# Refining a minibinder against an Aha1-like domain

The target was the Activator of Hsp90 ATPase homologue 1/2-like C-terminal domain-containing protein from the Terrabacteria group.

Target sequence: MAADRVEREVLIEAPIEVVWAVITEPEHVKQWFADEAEIELRPGGRGELTFAGKATKKPIAVPIRIEAVEPPRRLAYRWMLPAGEEPRPGNSILVEFILAQEGENTRLQVVESGLQRMPWSDSEKQSYSADHADGWATHVESLRKYAPGVQASALS

Starting binder sequence: QDSAAFILRMYLPPAQLREFLREYLADGYSAEEIREDFGGYRDVLEAELAAGDLTPEERERIEAVLRE

The two are predicted to dock like this:
Amino acid sequence: MAADRVEREVLIEAPIEVVWAVITEPEHVKQWFADEAEIELRPGGRGELTFAGKATKKPIAVPIRIEAVEPPRRLAYRWMLPAGEEPRPGNSILVEFILAQEGENTRLQVVESGLQRMPWSDSEKQSYSADHADGWATHVESLRKYAPGVQASALS
Amino acid sequence: QDSAAFILRMYLPPAQLREFLREYLADGYSAEEIREDFGGYRDVLEAELAAGDLTPEERERIEAVLRE
Repeated sequence: MAADRVEREVLIEAPIEVVWAVITEPEHVKQWFADEAEIELRPGGRGELTFAGKATKKPIAVPIRIEAVEPPRRLAYRWMLPAGEEPRPGNSILVEFILAQEGENTRLQVVESGLQRMPWSDSEKQSYSADHADGWATHVESLRKYAPGVQASALS
Repeated sequence: QDSAAFILRMYLPPAQLREFLREYLADGYSAEEIREDFGGYRDVLEAELAAGDLTPEERERIEAVLRE
């Protein structure tokens, strides 16, 4: 039986306000995570991440729904959204970015949760957990490398 | 790098895999192009055939993928 959570934690050599901008502003999100990004940054806001790598014939557009915006320490959204239904626990996966200041640096934790309640087979849940552990390891490392180069003046 | 099968599984929940396949059909991708991305998803291909909503041409494209 797959675990309910997928977690990745990293220390980023950048101030918390810079890391906040990097995870919330579409122009930055496009540098470490998705090929295109649209984000209405407010609770209930809609968004879309597009993965247009060369592996598939068509880009994959992944809708998200913003659940919480608590600058500079917590961003939460749901993805794997149900068609024609409002996202909630049990029909979507919660993704959380949790930031904590650590001296001049930022400790970032990324958490996906709610896997056990999804209407997926045990095999599908297991594959999701393993694949997303690998995916977050890759994306979070890209974020760690990218964020220190972002200028503080990019914050507003 | 990552295969099409991995990318599809990474970013699409199971129900959306069938909808994404329908997009390929509607956009006119050939059986070979569909095979390249969905060939590892025999259960998804079979579920789409069973749904009964396909044109004869769309059905043939999926059946051609399953024959390989």

All structures and binding effects here were predicted from modelled interfaces, not measured.

## Trial 1: I7N/D37T

Our model estimated that I7N/D37T boosted binding over the starting design. In the binder's second helix, D37 had formed a salt bridge and a backbone hydrogen bond with target K57. The neutral T37 instead hydrogen-bonded to the backbone of target A55, staying against T56. In the binder's N-terminal loop, position 7 left target T56 for D131.

The whole pose shifted: binder M10 reached target W79 and W136, while binder R9 lost its salt bridge to target D131 but gained a backbone hydrogen bond with H132. Better seating of this loop may explain the gain, though neither replacement was tested alone. The variant became the current lead.

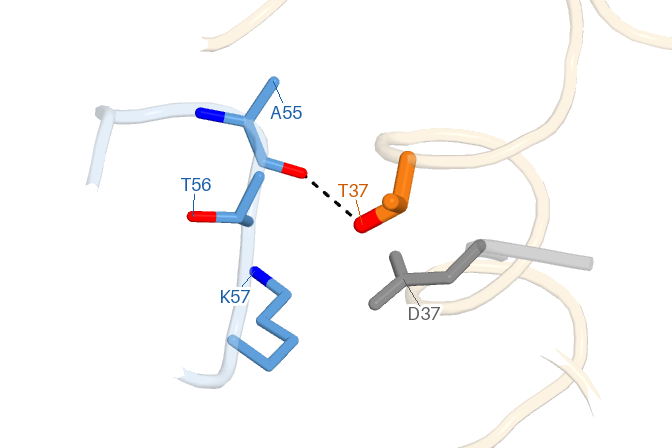
D37T beside target A55, T56 and K57, with the old side chain gray, the new one orange and target residues blue. These views use one predicted model apiece and draw its polar contacts as dashes; the description keeps to bonds found in a majority of the models.

## Trial 2: D27W/Y29H/E36W

In this model, D27W/Y29H/E36W appeared to leave the binder far worse at binding the target, and it could not be placed reliably. Binder D27 and E36, in the first and second helices, had paired with target K58 and K57, respectively, while Y29 in the connecting loop lay against K57. Trading both acids for bulky, neutral rings probably suited this positive patch poorly, although the individual effects were inseparable.

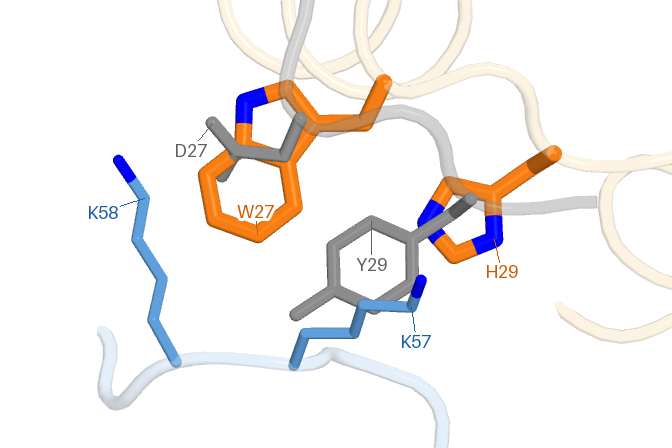
Y29H and D27W near target K57 and K58.

## Trial 3: N7V/F20Y

The N7V/F20Y variant's predicted grip on the target was looser than the current lead's. Binder V7 still touched target D131, but valine offers an acid no side-chain hydrogen bond. In the first helix, Y20 kept phenylalanine's contacts with target K58 and I60 and added a hydrogen bond to the K58 backbone. Meanwhile, binder E23 lost its salt bridge to target K58, and binder T37 left target T56. These losses may have outweighed the new bond.

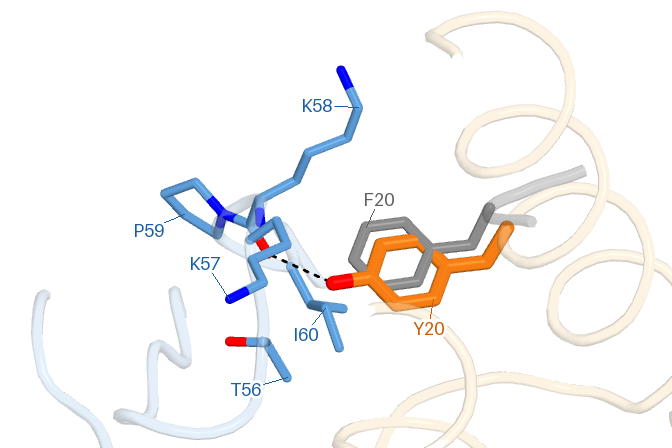
F20Y beside target K58, P59 and I60.

## Trial 4: Q1W/M10N/D27P

When Q1W/M10N/D27P was assessed, it was predicted to fall far short of the current lead, and no dependable complex emerged. Binder Q1 had made no lasting contact, but M10 had nestled among target W79, H132, G135 and W136. Short, polar asparagine is a poor substitute in such aromatic surroundings. Proline at 27 also removed the charge facing target K58 and could have distorted the binder's first helix.

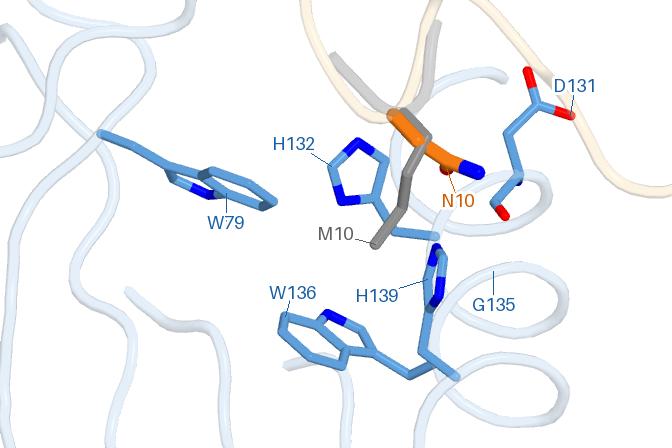
M10N with target W79, H132, G135 and W136.

## Trial 5: A5Q

Predicted affinity after A5Q stood about level with that of the current lead. Neither residue at this binder loop position engaged the target consistently, so the added amide had no evident partner. Binder E23 gained some contact with target K58, to no clear benefit, and the replacement was not kept.

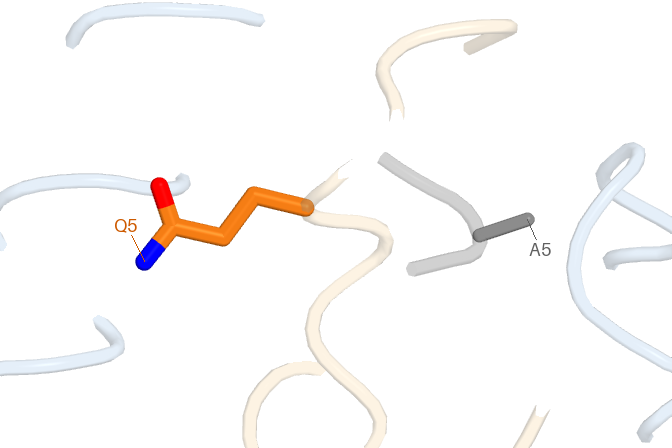
A5Q, with the old binder laid onto the new pose and no target residue close enough to be drawn.

## Trial 6: Q1K/M10V/T37S

Our model estimated that Q1K/M10V/T37S greatly diminished binding. Binder K1 only grazed target Q31. V10 held on to target H132, including the backbone hydrogen bond, but lost W79, G135 and W136. S37 still bonded to the backbone of target A55 but, lacking threonine's methyl group, no longer rested on T56. Both shortened side chains kept their hydrogen bonds, suggesting that the cost lay in lost packing.

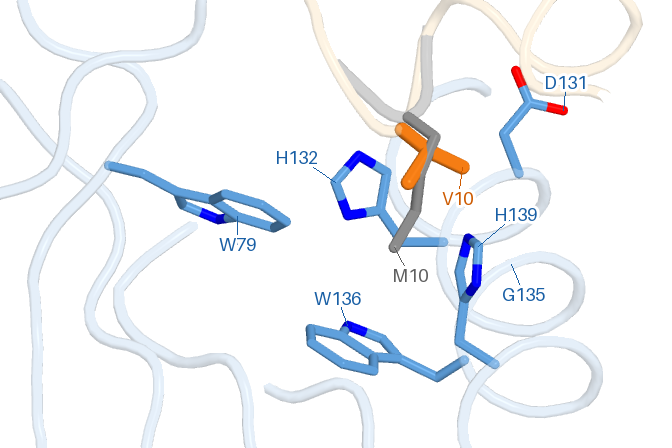
M10V with target W79, H132, G135 and W136.

## Trial 7: Y24W

In this model, Y24W appeared to make binding much weaker. From the binder's first helix, Y24 had lain against target K57 and K58 and hydrogen-bonded to the K57 backbone. Tryptophan touched T56 and K57 but lost both that bond and K58. Farther away, binder M10 lost its backbone bond to target H132, while binder R9 regained its salt bridge to target D131. The larger ring apparently could not reproduce tyrosine's fit.

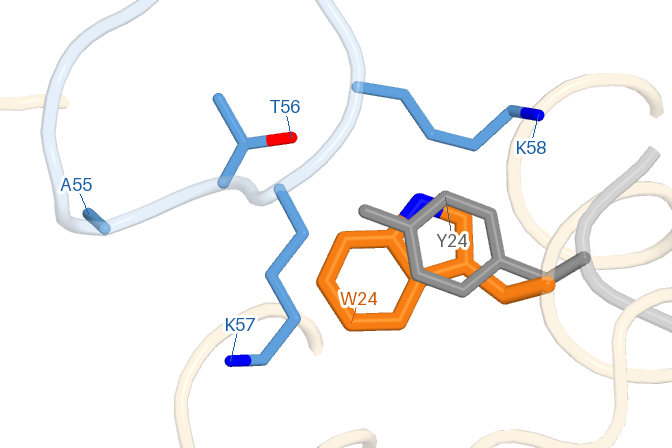
Y24W beside target T56, K57 and K58.

## Trial 8: E36A

The E36A variant's modelled hold on the target was looser than before. Alanine removed the salt bridge from the binder's second helix to target K57 and merely brushed A55. Binder E23 also went from a salt bridge with target K58 to simple contact. Losing these charge pairs with little in return probably explained the decline.

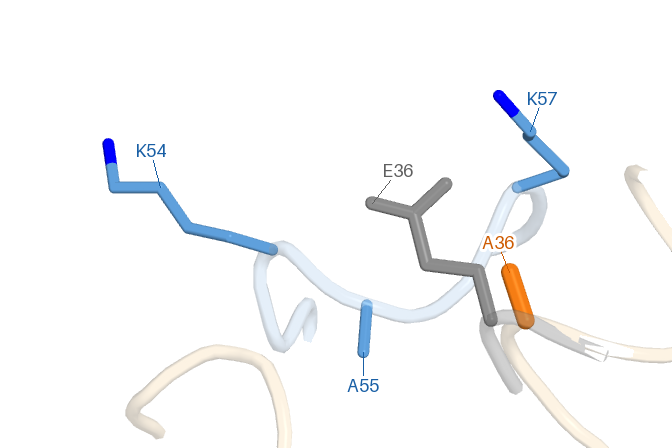
E36A near target A55 and K57.

## Trial 9: R9W

On assessment, R9W was predicted to underperform the current lead by a wide margin, with no trustworthy placement on the target. Binder R9 had rested against target D131 and made a backbone hydrogen bond with H132. Tryptophan can in principle make the same backbone bond, so the likelier problem was a rigid, uncharged ring replacing a flexible, positive chain beside an acid.

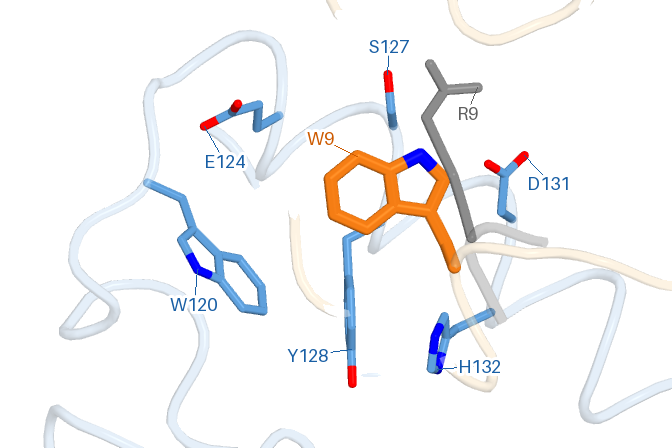
R9W with target S127, D131 and H132.

## Trial 10: D27F

Computed affinity after D27F was roughly level with that of the current lead. Binder position 27 lost its salt bridge to target K58, and phenylalanine found no regular partner. That bridge therefore seemed dispensable, perhaps because exposed charge pairs compete with water and binder E23 also served this lysine. The current lead kept D27.

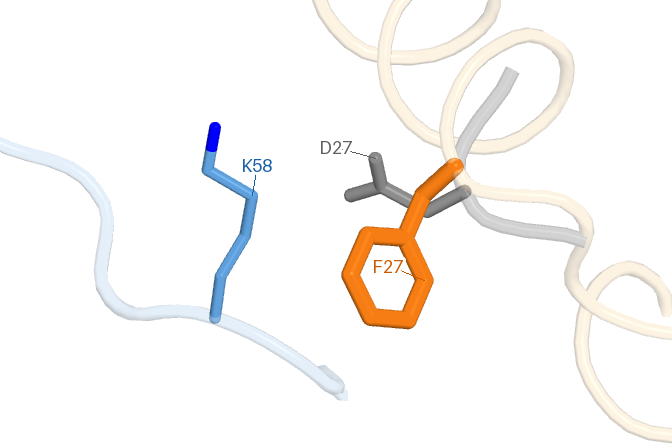
D27F near target K58.

## Trial 11: Y24I

Our model estimated that Y24I sharply reduced binding. Isoleucine, shorter and without a hydroxyl, maintained none of tyrosine's contacts with target K57 and K58. Binder E36 lost its salt bridge to target K57 too, and a new contact between binder R9 and target S127 did not compensate. Together with Y24W, this suggested that the site needed tyrosine's particular reach and hydrogen bond.

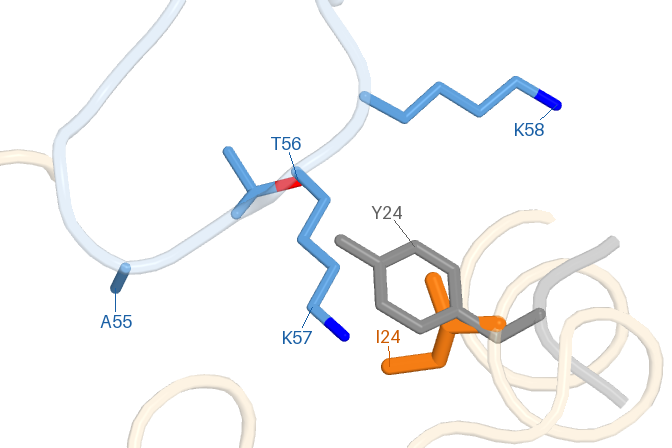
Y24I beside target K57 and K58.

## Trial 12: L8A/T37F

In this model, L8A/T37F appeared to leave a far poorer binder. In the binder's N-terminal loop, L8 had only skimmed target T56 and I60, and alanine still skimmed I60. F37 lay against target A55 and T56 but had no hydroxyl to bond with the A55 backbone. That missing bond was a plausible cause, though L8 might also have supported its own loop.

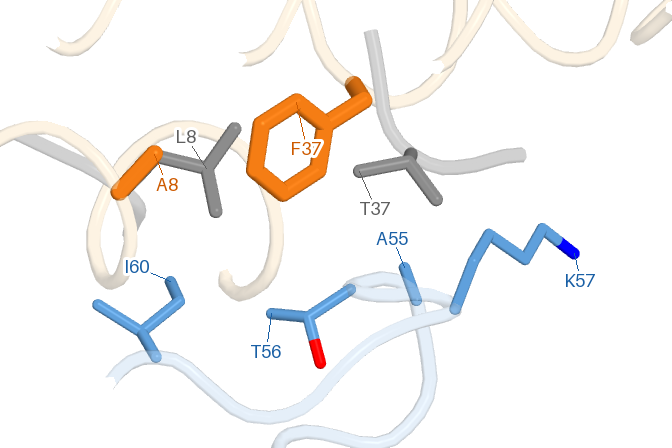
T37F and L8A with target A55, T56 and I60.

## Trial 13: A4L/Y11F/E23K

The A4L/Y11F/E23K variant's predicted grip was much looser than before. Binder L4 made only a glancing contact with target T138. In the same loop, F11 kept target F51 and added F33, V62 and W79, but lost tyrosine's hydrogen bond to H139. K23 put a positive charge against target K58, ending that salt bridge. Binder R9 and M10 also gained contacts, so the lost polar pairings apparently mattered more than the extra touching surface.

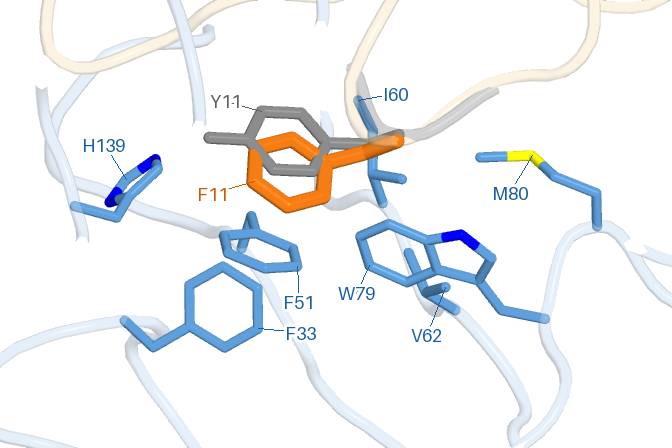
Y11F among target F33, F51, V62, W79 and H139.

## Trial 14: F6V/L12T/E36R

Once assessed, F6V/L12T/E36R was expected to bind far less well than the current lead, and its position on the target was uncertain. Binder F6 had no persistent contact in that lead, whereas L12, in the same loop, leaned on target I60. Threonine made that hydrophobic partner smaller and more polar, and R36 reversed the charge facing target K57. Either could have contributed.

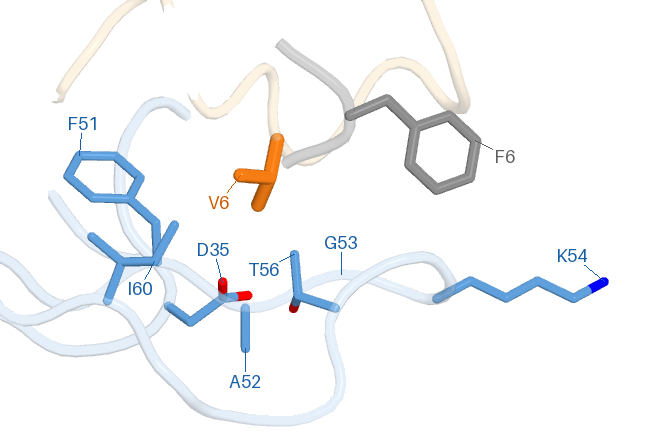
F6V near target F51, T56 and I60, with the variant laid onto the earlier design's pose.

## Trial 15: F6Y/E36I

Predicted affinity after F6Y/E36I stood close to that of the current lead. Binder I36 gave up the salt bridge to target K57, but both it and Y6 settled against target A55. Binder R9 also gained contact with target S127 and a salt bridge to D131. These additions may have supplied the compensation that E36A lacked. Neither replacement was carried forward.

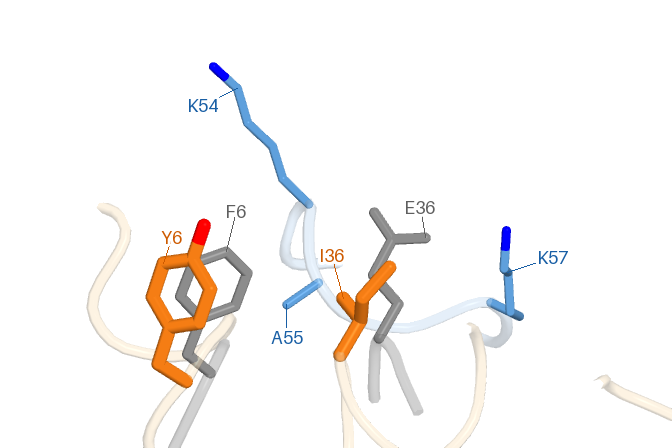
F6Y and E36I near target A55 and K57.

## Trial 16: P14A

Our model estimated that P14A strengthened binding. At the start of the binder's first helix, proline had touched target W120 and E124, whereas alanine touched only E124. The shrinking contact did not itself explain the gain. However, alanine has a backbone NH that proline lacks, which could suit a neighbouring acid. This variant became the current lead.

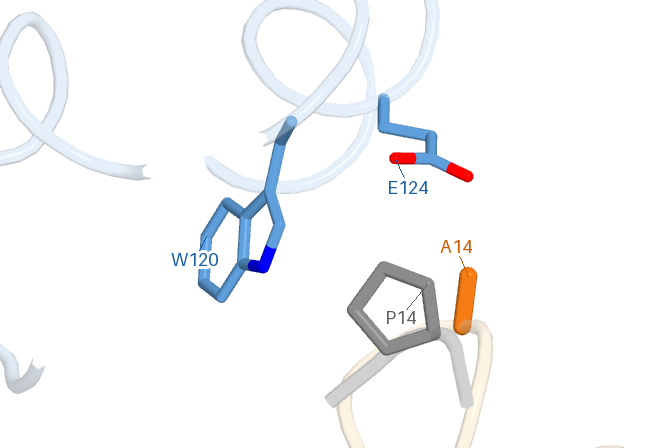
P14A beside target W120 and E124.

## Trial 17: M10N/Y11V/Y29W

In this model, M10N/Y11V/Y29W appeared to impair binding severely, leaving no credible binding arrangement. N10 again removed the methionine that reached target W79 and W136. V11 removed the ring against target F51 and the hydroxyl bonded to H139, while W29 enlarged the binder residue beside target K57 and K58. Stripping adjacent loop anchors was a likely cause, though not an isolated one.

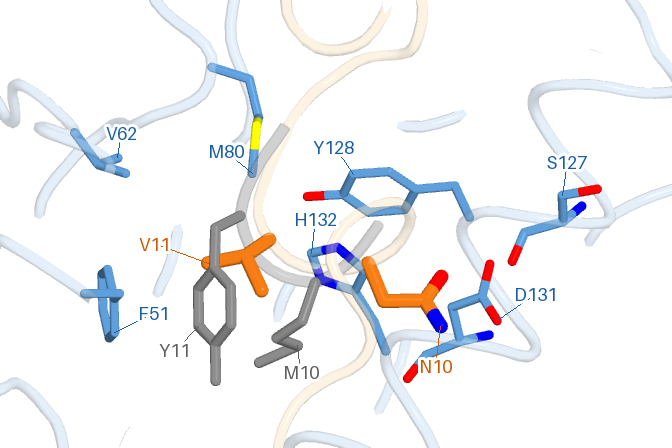
M10N and Y11V with target F51, V62 and H132, the variant laid onto the earlier design's pose.

## Trial 18: F6R/L8V/A14V

The F6R/L8V/A14V variant's computed hold on the target was far weaker than before, and the model could not settle on a complex. In the lead carrying A14, binder F6 lay against target F51, A52, G53, T56 and I60, a largely nonpolar patch that would poorly accommodate arginine. V8 altered a marginal contact with target T56 and I60, and V14 put a branched side chain, less favorable in helices, beside target E124. Their separate effects remained unknown.

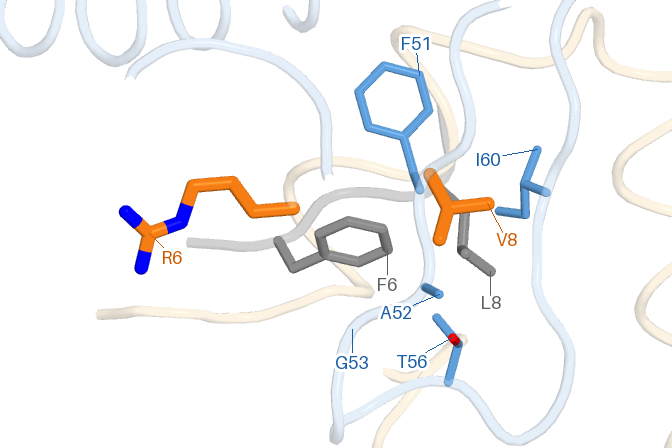
F6R and L8V with target F51, A52, G53, T56 and I60.

## Trial 19: P13T/E57S/E68Q

When P13T/E57S/E68Q was assessed, it was predicted to outperform the current lead. Just before the binder's first helix, T13 kept proline's contacts with target M80 and W120. Binder positions 57, in the fourth helix, and 68, at the C-terminus, stayed clear of the target. The contacts at these positions did not explain the gain; a more adaptable backbone or reduced negative charge might have helped. All three replacements were kept.

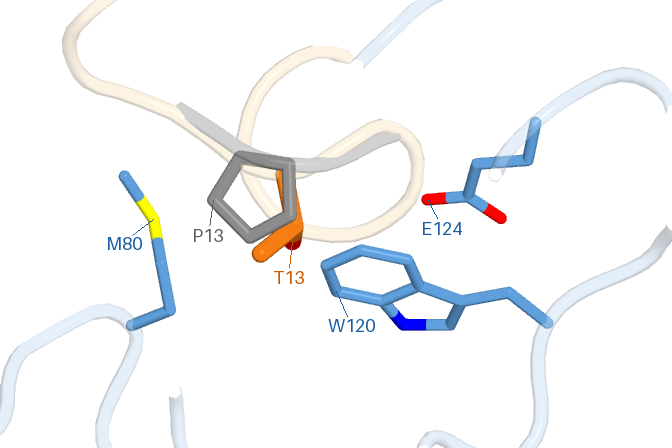
P13T beside target M80 and W120.

## The resulting design

The best design carried I7N/P13T/P14A/D37T/E57S/E68Q and was predicted to bind far better than the starting binder. In its confidently modelled interface, binder N7 hydrogen-bonded to target D131, and the backbone of binder A14 to target E124.

Final binder sequence: QDSAAFNLRMYLTAAQLREFLREYLADGYSAEEIRETFGGYRDVLEAELAAGDLTPSERERIEAVLRQ

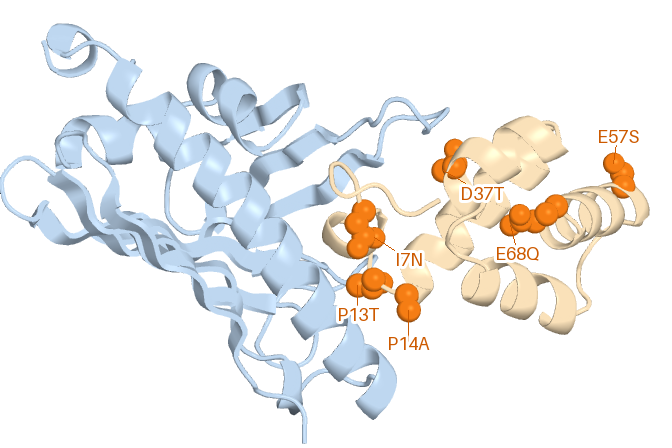
The whole final complex, with the target pale blue, the binder pale orange and side chains that differ from the start as orange spheres.

## What this target wants from a binder

The predictions favored a binder loop fitted along the target's D131–H139 helix and neighbouring strands. That meant a long, positive R9 by target D131, a flexible, nonpolar M10 reaching target W79 and W136, and Y11 offering a ring to target F51 and a hydroxyl to H139. Binder F6, L12 and F20 provided hydrophobic cover around target I60. Of these positions, only 9 was changed alone, so the others were less firmly established.

At the target's A55–K58 loop, the clearest preference was for binder Y24, which both packed against the lysines and bonded to the backbone. Threonine at binder 37 similarly combined a hydroxyl with a methyl group. Acids at binder 23 and 36 suited the lysines, although E36 could be exchanged in one variant with other contacts, and D27 was dispensable. Near target W120 and E124, the predictions favored alanine over proline at binder 14 and accommodated threonine at 13.

They argued against tryptophan at binder 9 or 24, isoleucine at 24 and, more tentatively, short side chains at 10 or positive charges facing the target's lysines. Extra contacts did not reliably improve predicted binding when existing hydrogen bonds or salt bridges were lost.